# Shaping a nanobody against an NTF2 fold immunity protein

An aspartate at the head of three consecutive acidic residues marks this site on a bacterial NTF2 fold immunity protein domain-containing protein. The surface is mostly strands, mixing charged side chains with tyrosines and leucines.

The target sequence: MSHTNLAKETLLQFMQAMYTWERKATRSLRNKPYKEMLKDELATIFDQFCTSKKTLRAREESLSVRFPFDYKLETHPIVDEEHDGNQAYFYIKENRSGIETLYRFQMVFQKGKWWIDKKEWLDDGKWINSSL

The starting nanobody: EVQLLESGGGEVQPGGSLRLSCAASGFTLSSRYNSWYRQAPGKQREWVSTILLSGYPVYAESVKGRFTISRDNAKNTLYLQMSSLRAEDTAVYYCATADSMSSDLLEESMAYWGQGTLVTVKP

The predicted pose of the binder on its target:
Amino acid sequence: MSHTNLAKETLLQFMQAMYTWERKATRSLRNKPYKEMLKDELATIFDQFCTSKKTLRAREESLSVRFPFDYKLETHPIVDEEHDGNQAYFYIKENRSGIETLYRFQMVFQKGKWWIDKKEWLDDGKWINSSL
Amino acid sequence: EVQLLESGGGEVQPGGSLRLSCAASGFTLSSRYNSWYRQAPGKQREWVSTILLSGYPVYAESVKGRFTISRDNAKNTLYLQMSSLRAEDTAVYYCATADSMSSDLLEESMAYWGQGTLVTVKP
């Protein structure tokens, strides 16, 4: 698998892990013992895939979930990508109740591995920072 | 020398259509992000649409469903097909492109601009 293909695969694995977590969380967050387990599981996902920026990982504290889910691969296709050495950008389209949003994920290669370093969404020509 | 040259502007009735063109020379459009902006009299220039490297289009909310951006790589030309035109679409339309492939899509990141083509939608 090429260096650039590994960046894409890392992002897709993150999205699948988050989708699995989102499905558990929507059923279980109101039950206190499951809340702590779900918090630990989310932290483990972020530790595996993401750099340590607090703003990137804010969902680790909020534990928010919404429906439709944010990371279902079938409804969040990659529509463009850009690669530049140890950085890669992936553009993901979301359609939520007729409202289309374009997300951009920035990946960085550090310490032998690809990491998610930034997520943004396009608002009227400007990229707005987002948490995962 | 890098140049962008817009054409296709003109007067049109409300509900009408126009197709704008932007011919590029001195560089290859498909290696960069390409955008349309517009400026109405007395207003700030605003983003209209961008086409990404793979040809994926994005639009300002005010033009979604009415405008279509496209790129003909063989002719090195960017297009904006405008339909269902309204009085508020009256503006000088500019094409623009980024200086590098990894540039931000923000309008402030555009390095090359055309001189503009005027679109007037009659009241």

Every structure and outcome here comes from computation, with nothing measured at the bench. Numbering runs sequentially along each chain, without an antibody scheme.

Initially, the binder's CDR2 loop supplies most contacts, around target Asp80, while binder Tyr33 in CDR1 hydrogen-bonds to target Glu82 and Tyr91. Each step mutates the current lead, the best design so far, and is compared with it.

## Step 1: p.Ser54Arg and p.Ser103Gly

Together, p.Ser54Arg and p.Ser103Gly increase predicted affinity greatly, and both carry forward. In CDR2, Arg54 gives up serine's side-chain hydrogen bonds to target Val79 and Asp80, keeps the backbone bond to Asp80, and lies against Asp80 and Glu81. Binder Gly55 and Tyr56 gain backbone bonds to that aspartate. In CDR3, Gly103 only grazes target Arg104 and Trp127. Arginine plausibly suits the acidic strand, but neither mutation can take sole credit.

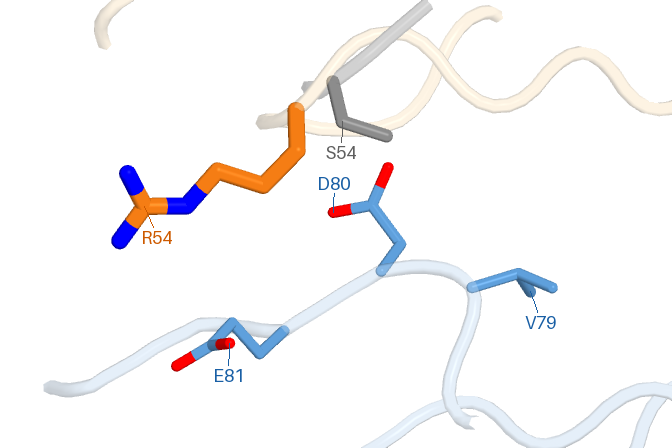
Binder p.Ser54Arg, old side chain gray and new orange, with target Val79, Asp80 and Glu81 in blue. The close-ups each come from a single predicted structure, whose polar contacts are dashed; the text counts only contacts that most of the models share.

## Step 2: p.Arg54His

With p.Arg54His, predicted affinity decreases, so arginine stays. Histidine keeps contact with target Asp80 and Glu81 and even adds hydrogen bonds. The cost may lie elsewhere: binder Glu61 loses its backbone bond to target Asp124, and binder Met101 leaves target Tyr89.

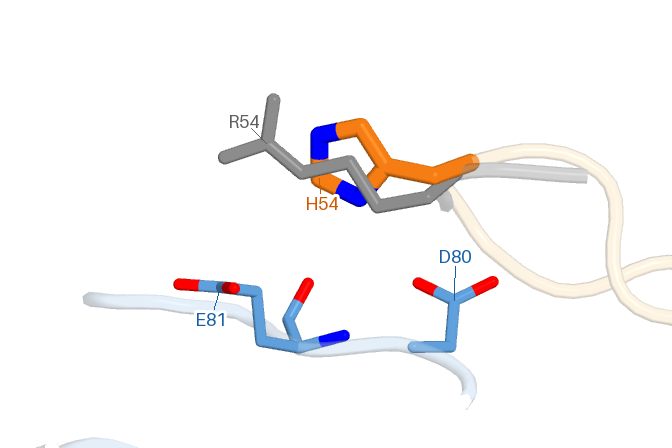
Binder p.Arg54His beside target Asp80 and Glu81.

## Step 3: p.Tyr33Leu and p.Ala111Asp

Combining p.Tyr33Leu and p.Ala111Asp increases predicted affinity, making this the current lead. Binder Tyr33 by now only brushes target Glu82, and neither Leu33 nor either residue at 111 makes a lasting contact. Binder Met101 gains packing against target Gln87 and a backbone bond to Tyr89, suggesting an indirect benefit.

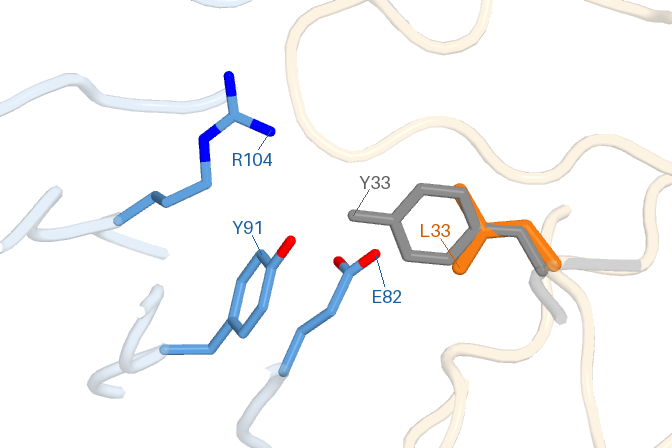
Binder p.Tyr33Leu with target Glu82, Tyr91 and Arg104.

## Step 4: p.Leu52His and p.Gly103Ala

After p.Leu52His and p.Gly103Ala, predicted affinity decreases sharply, and both are dropped. The variant cannot be placed reliably on the target. In the current lead, Leu52 rests against target Asp80 and Tyr91, while Gly103 is marginal to the interface. A polar ring may spoil leucine's fit, though alanine could also restrict CDR3.

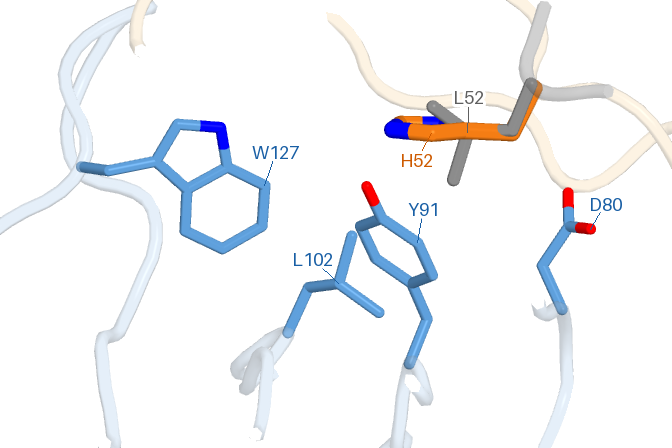
Binder p.Leu52His with target Asp80, Tyr91, Leu102 and Trp127.

## Step 5: p.Tyr56Ile and p.Met101Leu

The pair p.Tyr56Ile and p.Met101Leu brings a large decrease in predicted affinity and is not kept. Binder Tyr56 normally spans target Val79, Asp80 and Leu102, while binder Met101 reaches target Asp84, Gln87 and Tyr89. Shorter, branched replacements may cover these surfaces poorly, but no dependable complex emerges to show it.

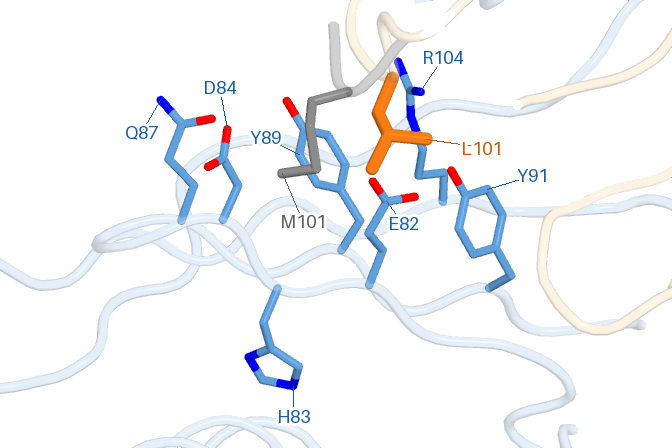
Binder p.Met101Leu with target residues including Asp84, Gln87 and Tyr89.

## Step 6: p.Leu105Glu and p.Leu106Tyr

Introducing p.Leu105Glu and p.Leu106Tyr decreases predicted affinity steeply, so both leucines remain. Binder Leu105 sits against target Leu122 and Gly125, pairing backbones with the glycine. Its replacement, Glu105, forms a salt bridge with target Lys126, while binder Tyr106 takes over the vacated contacts. Binder Asp104 gains a salt bridge to target Lys118 but approaches the like-charged Glu120. CDR3 appears to slip into a less favorable register.

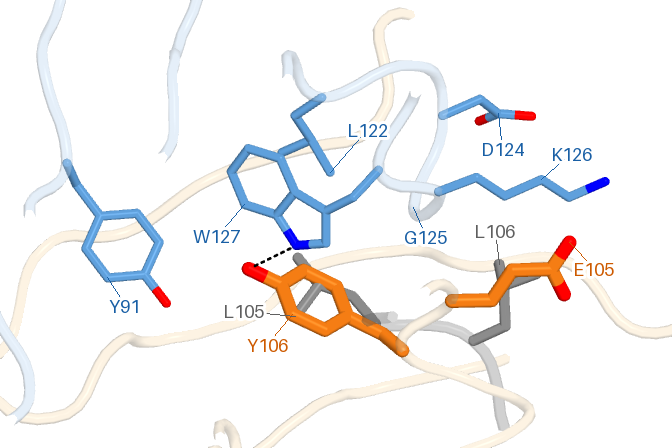
Binder p.Leu105Glu and p.Leu106Tyr with target residues including Leu122, Gly125, Lys126 and Trp127.

## Step 7: p.Arg54Asn and p.Ser102Gly

With p.Arg54Asn and p.Ser102Gly, predicted affinity is essentially unchanged, and the current lead stands. Binder Arg54 by now forms a salt bridge with target Glu81, which asparagine trades for hydrogen bonds to Asp80 and the Glu81 backbone. Binder position 102 skims target Tyr89 and Arg104 either way. Positive charge at binder position 54 therefore seems dispensable here.

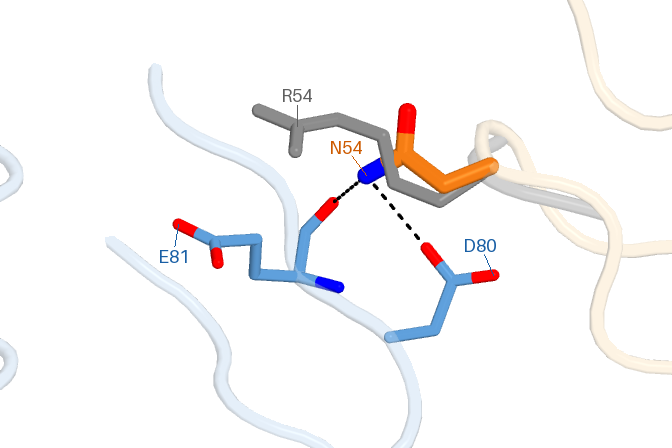
Binder p.Arg54Asn beside target Asp80 and Glu81.

## Step 8: p.Arg54Lys and p.Ser100Tyr

Pairing p.Arg54Lys with p.Ser100Tyr leaves predicted affinity about level, and neither is adopted. Binder Lys54 stays against target Asp80 and Glu81 without the salt bridge. Binder Tyr100 leans on target Glu82 and Asp84, where serine hardly reaches Glu82. These changes may cancel, or both may matter little.

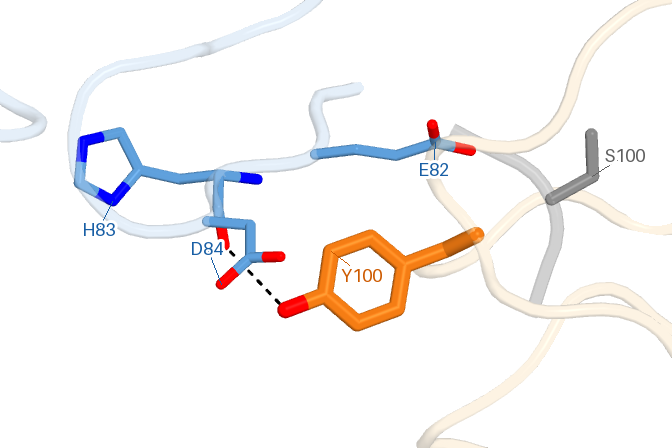
Binder p.Ser100Tyr with target Glu82, His83 and Asp84.

## Step 9: p.Leu52Arg

On its own, p.Leu52Arg greatly decreases predicted affinity and is discarded. Leucine's packing against target Asp80 and Tyr91 gives way to a complex too uncertain to interpret. Despite the acidic surroundings, this position probably needs a compact nonpolar side chain more than a complementary charge.

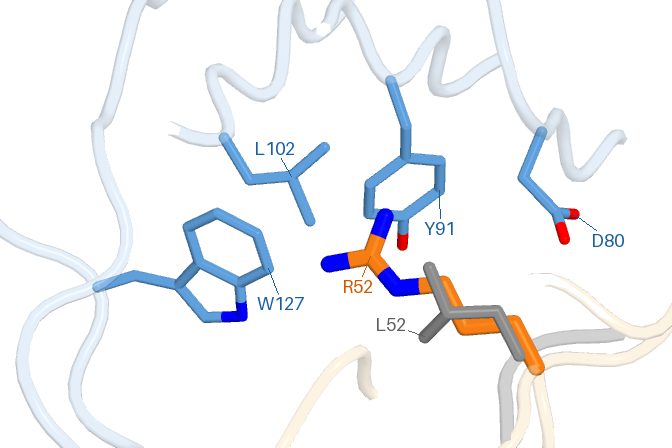
Binder p.Leu52Arg, overlaid on the earlier design's pose, with target Asp80, Tyr91, Leu102 and Trp127.

## Step 10: p.Val58Asn and p.Leu105Gln

When p.Val58Asn joins p.Leu105Gln, predicted affinity decreases markedly, and the current lead holds. Binder Val58 and Leu105 both touch target Leu122. Polar amides would be expected to weaken that hydrophobic cluster, although the variant has no trustworthy placement to inspect.

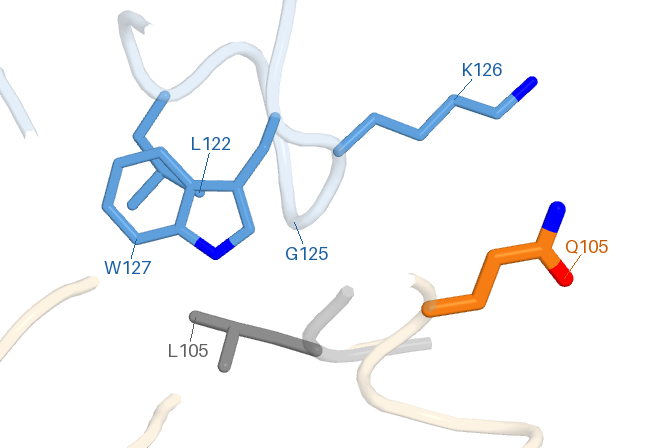
Binder p.Leu105Gln, overlaid on the earlier design's pose, with target Leu122, Gly125, Lys126 and Trp127.

## Step 11: p.Leu53Ile and p.Leu105Ile

The mutations p.Leu53Ile and p.Leu105Ile decrease predicted affinity sharply and are set aside. Binder Ile53 still meets target Glu82. Binder Ile105 still meets target Leu122 and Gly125 but loses the backbone pairing, and neighboring Asp104 leaves target Lys126. Isoleucine branches closer to the backbone than leucine, which may distort either loop.

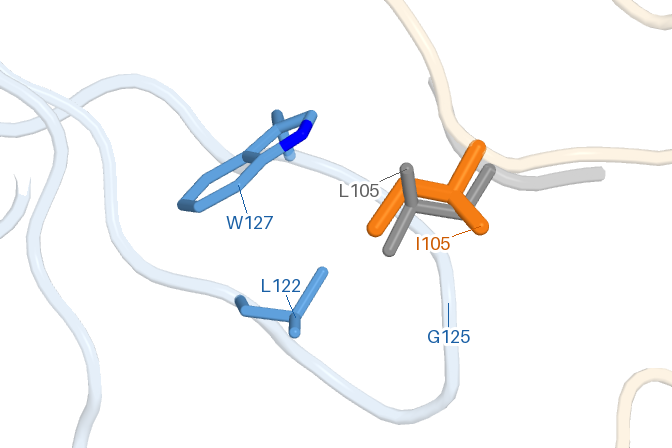
Binder p.Leu105Ile with target Leu122, Gly125 and Trp127.

## Step 12: p.Val58Trp and p.Asp99Arg

With p.Val58Trp and p.Asp99Arg comes a large decrease in predicted affinity, so neither carries forward. Tryptophan keeps valine's contact with target Leu122 and adds Glu100, Thr101 and Leu102, while binder position 99 has no stable contact either way. Backbone bonds from binder Gly55, Glu61 and Met101 to the target disappear, suggesting that the bulky ring may unseat the nanobody.

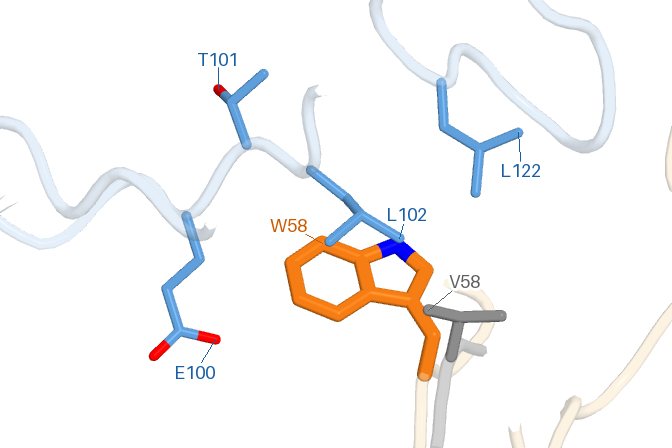
Binder p.Val58Trp with target Glu100, Thr101, Leu102 and Leu122.

## Step 13: p.Met101Leu and p.Leu105Gln

Combining p.Met101Leu and p.Leu105Gln strongly decreases predicted affinity, leaving the current lead in place. Binder position 101 shifts from target Asp84, Gln87 and Tyr89 to Glu82, Tyr91 and Arg104. Binder Gln105 abandons target Leu122 and Gly125 for Lys126, and binder Gly55 and Tyr56 lose their backbone bonds to target Asp80. Those losses apparently outweigh the new contacts.

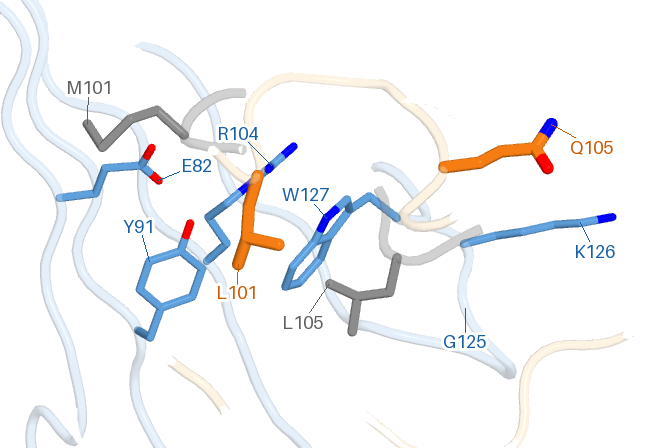
Binder p.Met101Leu and p.Leu105Gln, the old binder overlaid on the new pose, with target Glu82, Tyr91, Arg104, Gly125, Lys126 and Trp127.

## Step 14: p.Leu52Val and p.Val58Met

Under p.Leu52Val and p.Val58Met, predicted affinity decreases steeply, and both are rejected. No reliable bound arrangement emerges. Valine may be too short to match leucine against target Asp80 and Tyr91, or methionine may crowd target Leu122. Staying hydrophobic appears insufficient.

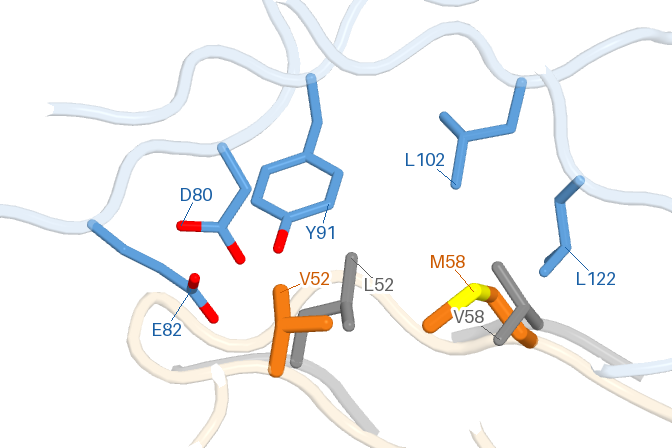
Binder p.Leu52Val and p.Val58Met with target Asp80, Glu82, Tyr91, Leu102 and Leu122.

## Step 15: p.Met101Gln

On its own, p.Met101Gln increases predicted affinity and joins the current lead. Where methionine lies along target Asp84, Gln87 and Tyr89, glutamine hydrogen-bonds to Asp80 and makes backbone bonds to Glu82, Tyr91 and Arg104. Binder Ser102 adds backbone bonds to target Glu82 and Arg104 and settles against Tyr89. Leucine reaches a similar spot in step 13, but its side chain cannot donate a hydrogen bond, so the amide plausibly helps anchor CDR3.

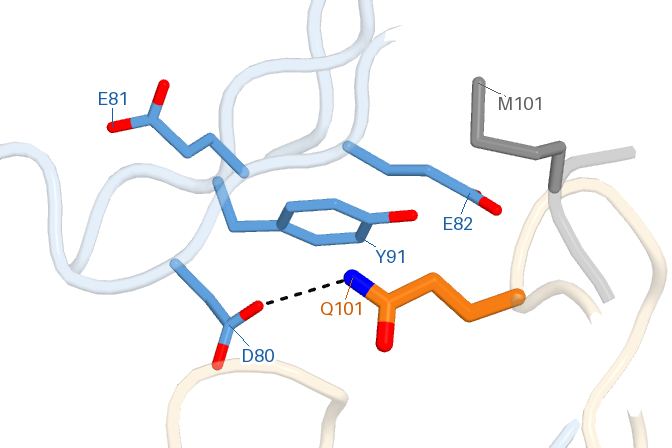
Binder p.Met101Gln, the old binder overlaid on the new pose, with target Asp80, Glu81, Glu82 and Tyr91.

## Step 16: p.Tyr59Arg and p.Asp104Pro

Together, p.Tyr59Arg and p.Asp104Pro decrease predicted affinity greatly and are not retained. Binder position 59 swaps a faint contact with target Asp124 for a salt bridge to Glu100. Binder Pro104 pairs backbones with target Trp127 but lacks aspartate's side-chain bond there and its packing against Lys126. Binder Leu52 also leaves target Tyr91, and binder Gly55 and Tyr56 lose their bonds to target Asp80, a plausible source of the decline.

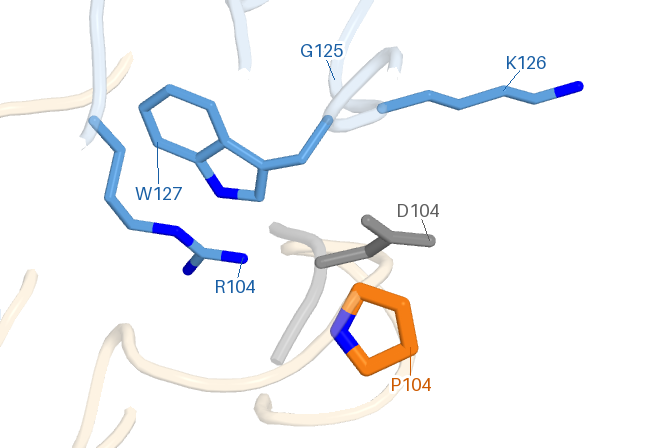
Binder p.Asp104Pro with target Arg104, Gly125, Lys126 and Trp127.

## What this target wants

The best design comes from step 15 and carries p.Tyr33Leu, p.Ser54Arg, p.Met101Gln, p.Ser103Gly and p.Ala111Asp. Its predicted affinity is far above the start's, and its interface is modelled with confidence.

Its sequence: EVQLLESGGGEVQPGGSLRLSCAASGFTLSSRLNSWYRQAPGKQREWVSTILLRGYPVYAESVKGRFTISRDNAKNTLYLQMSSLRAEDTAVYYCATADSQSGDLLEESMDYWGQGTLVTVKP

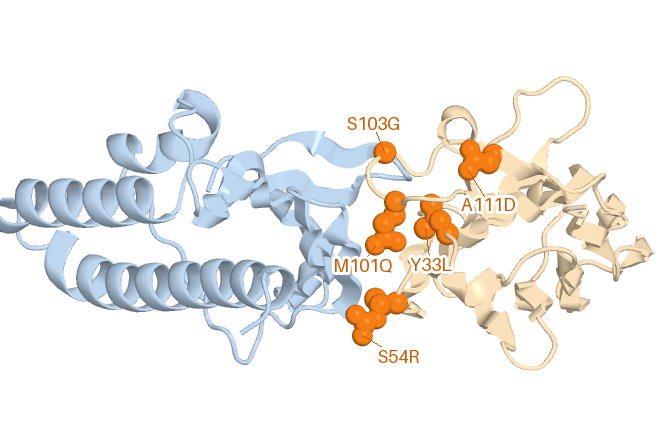
The whole final complex, target pale blue and binder pale orange, with side chains that differ from the start as orange spheres.

The predictions favor a binder that surrounds target Asp80 and Glu82 with hydrogen bonds, many from the backbone of binder positions 54 to 56, 101 and 102. Glutamine is preferred over methionine at binder position 101. Arginine suits 54 better than histidine, while asparagine and lysine look comparable to it in the pairs tried.

They also favor closely fitted packing: binder Leu52 against target Tyr91, aromatic binder Tyr56 across target Val79 and Leu102, and binder Val58 and Leu105 around target Leu122. Binder Asp104 and Leu105 hold CDR3 along target Gly125 to Trp127.

The clearest thing to avoid is arginine at binder position 52. Paired mutations also argue against polar or reshaped side chains at 52, 58 and 105, and against adding bulk or salt bridges at the expense of the backbone bonds to target Asp80 and Gly125.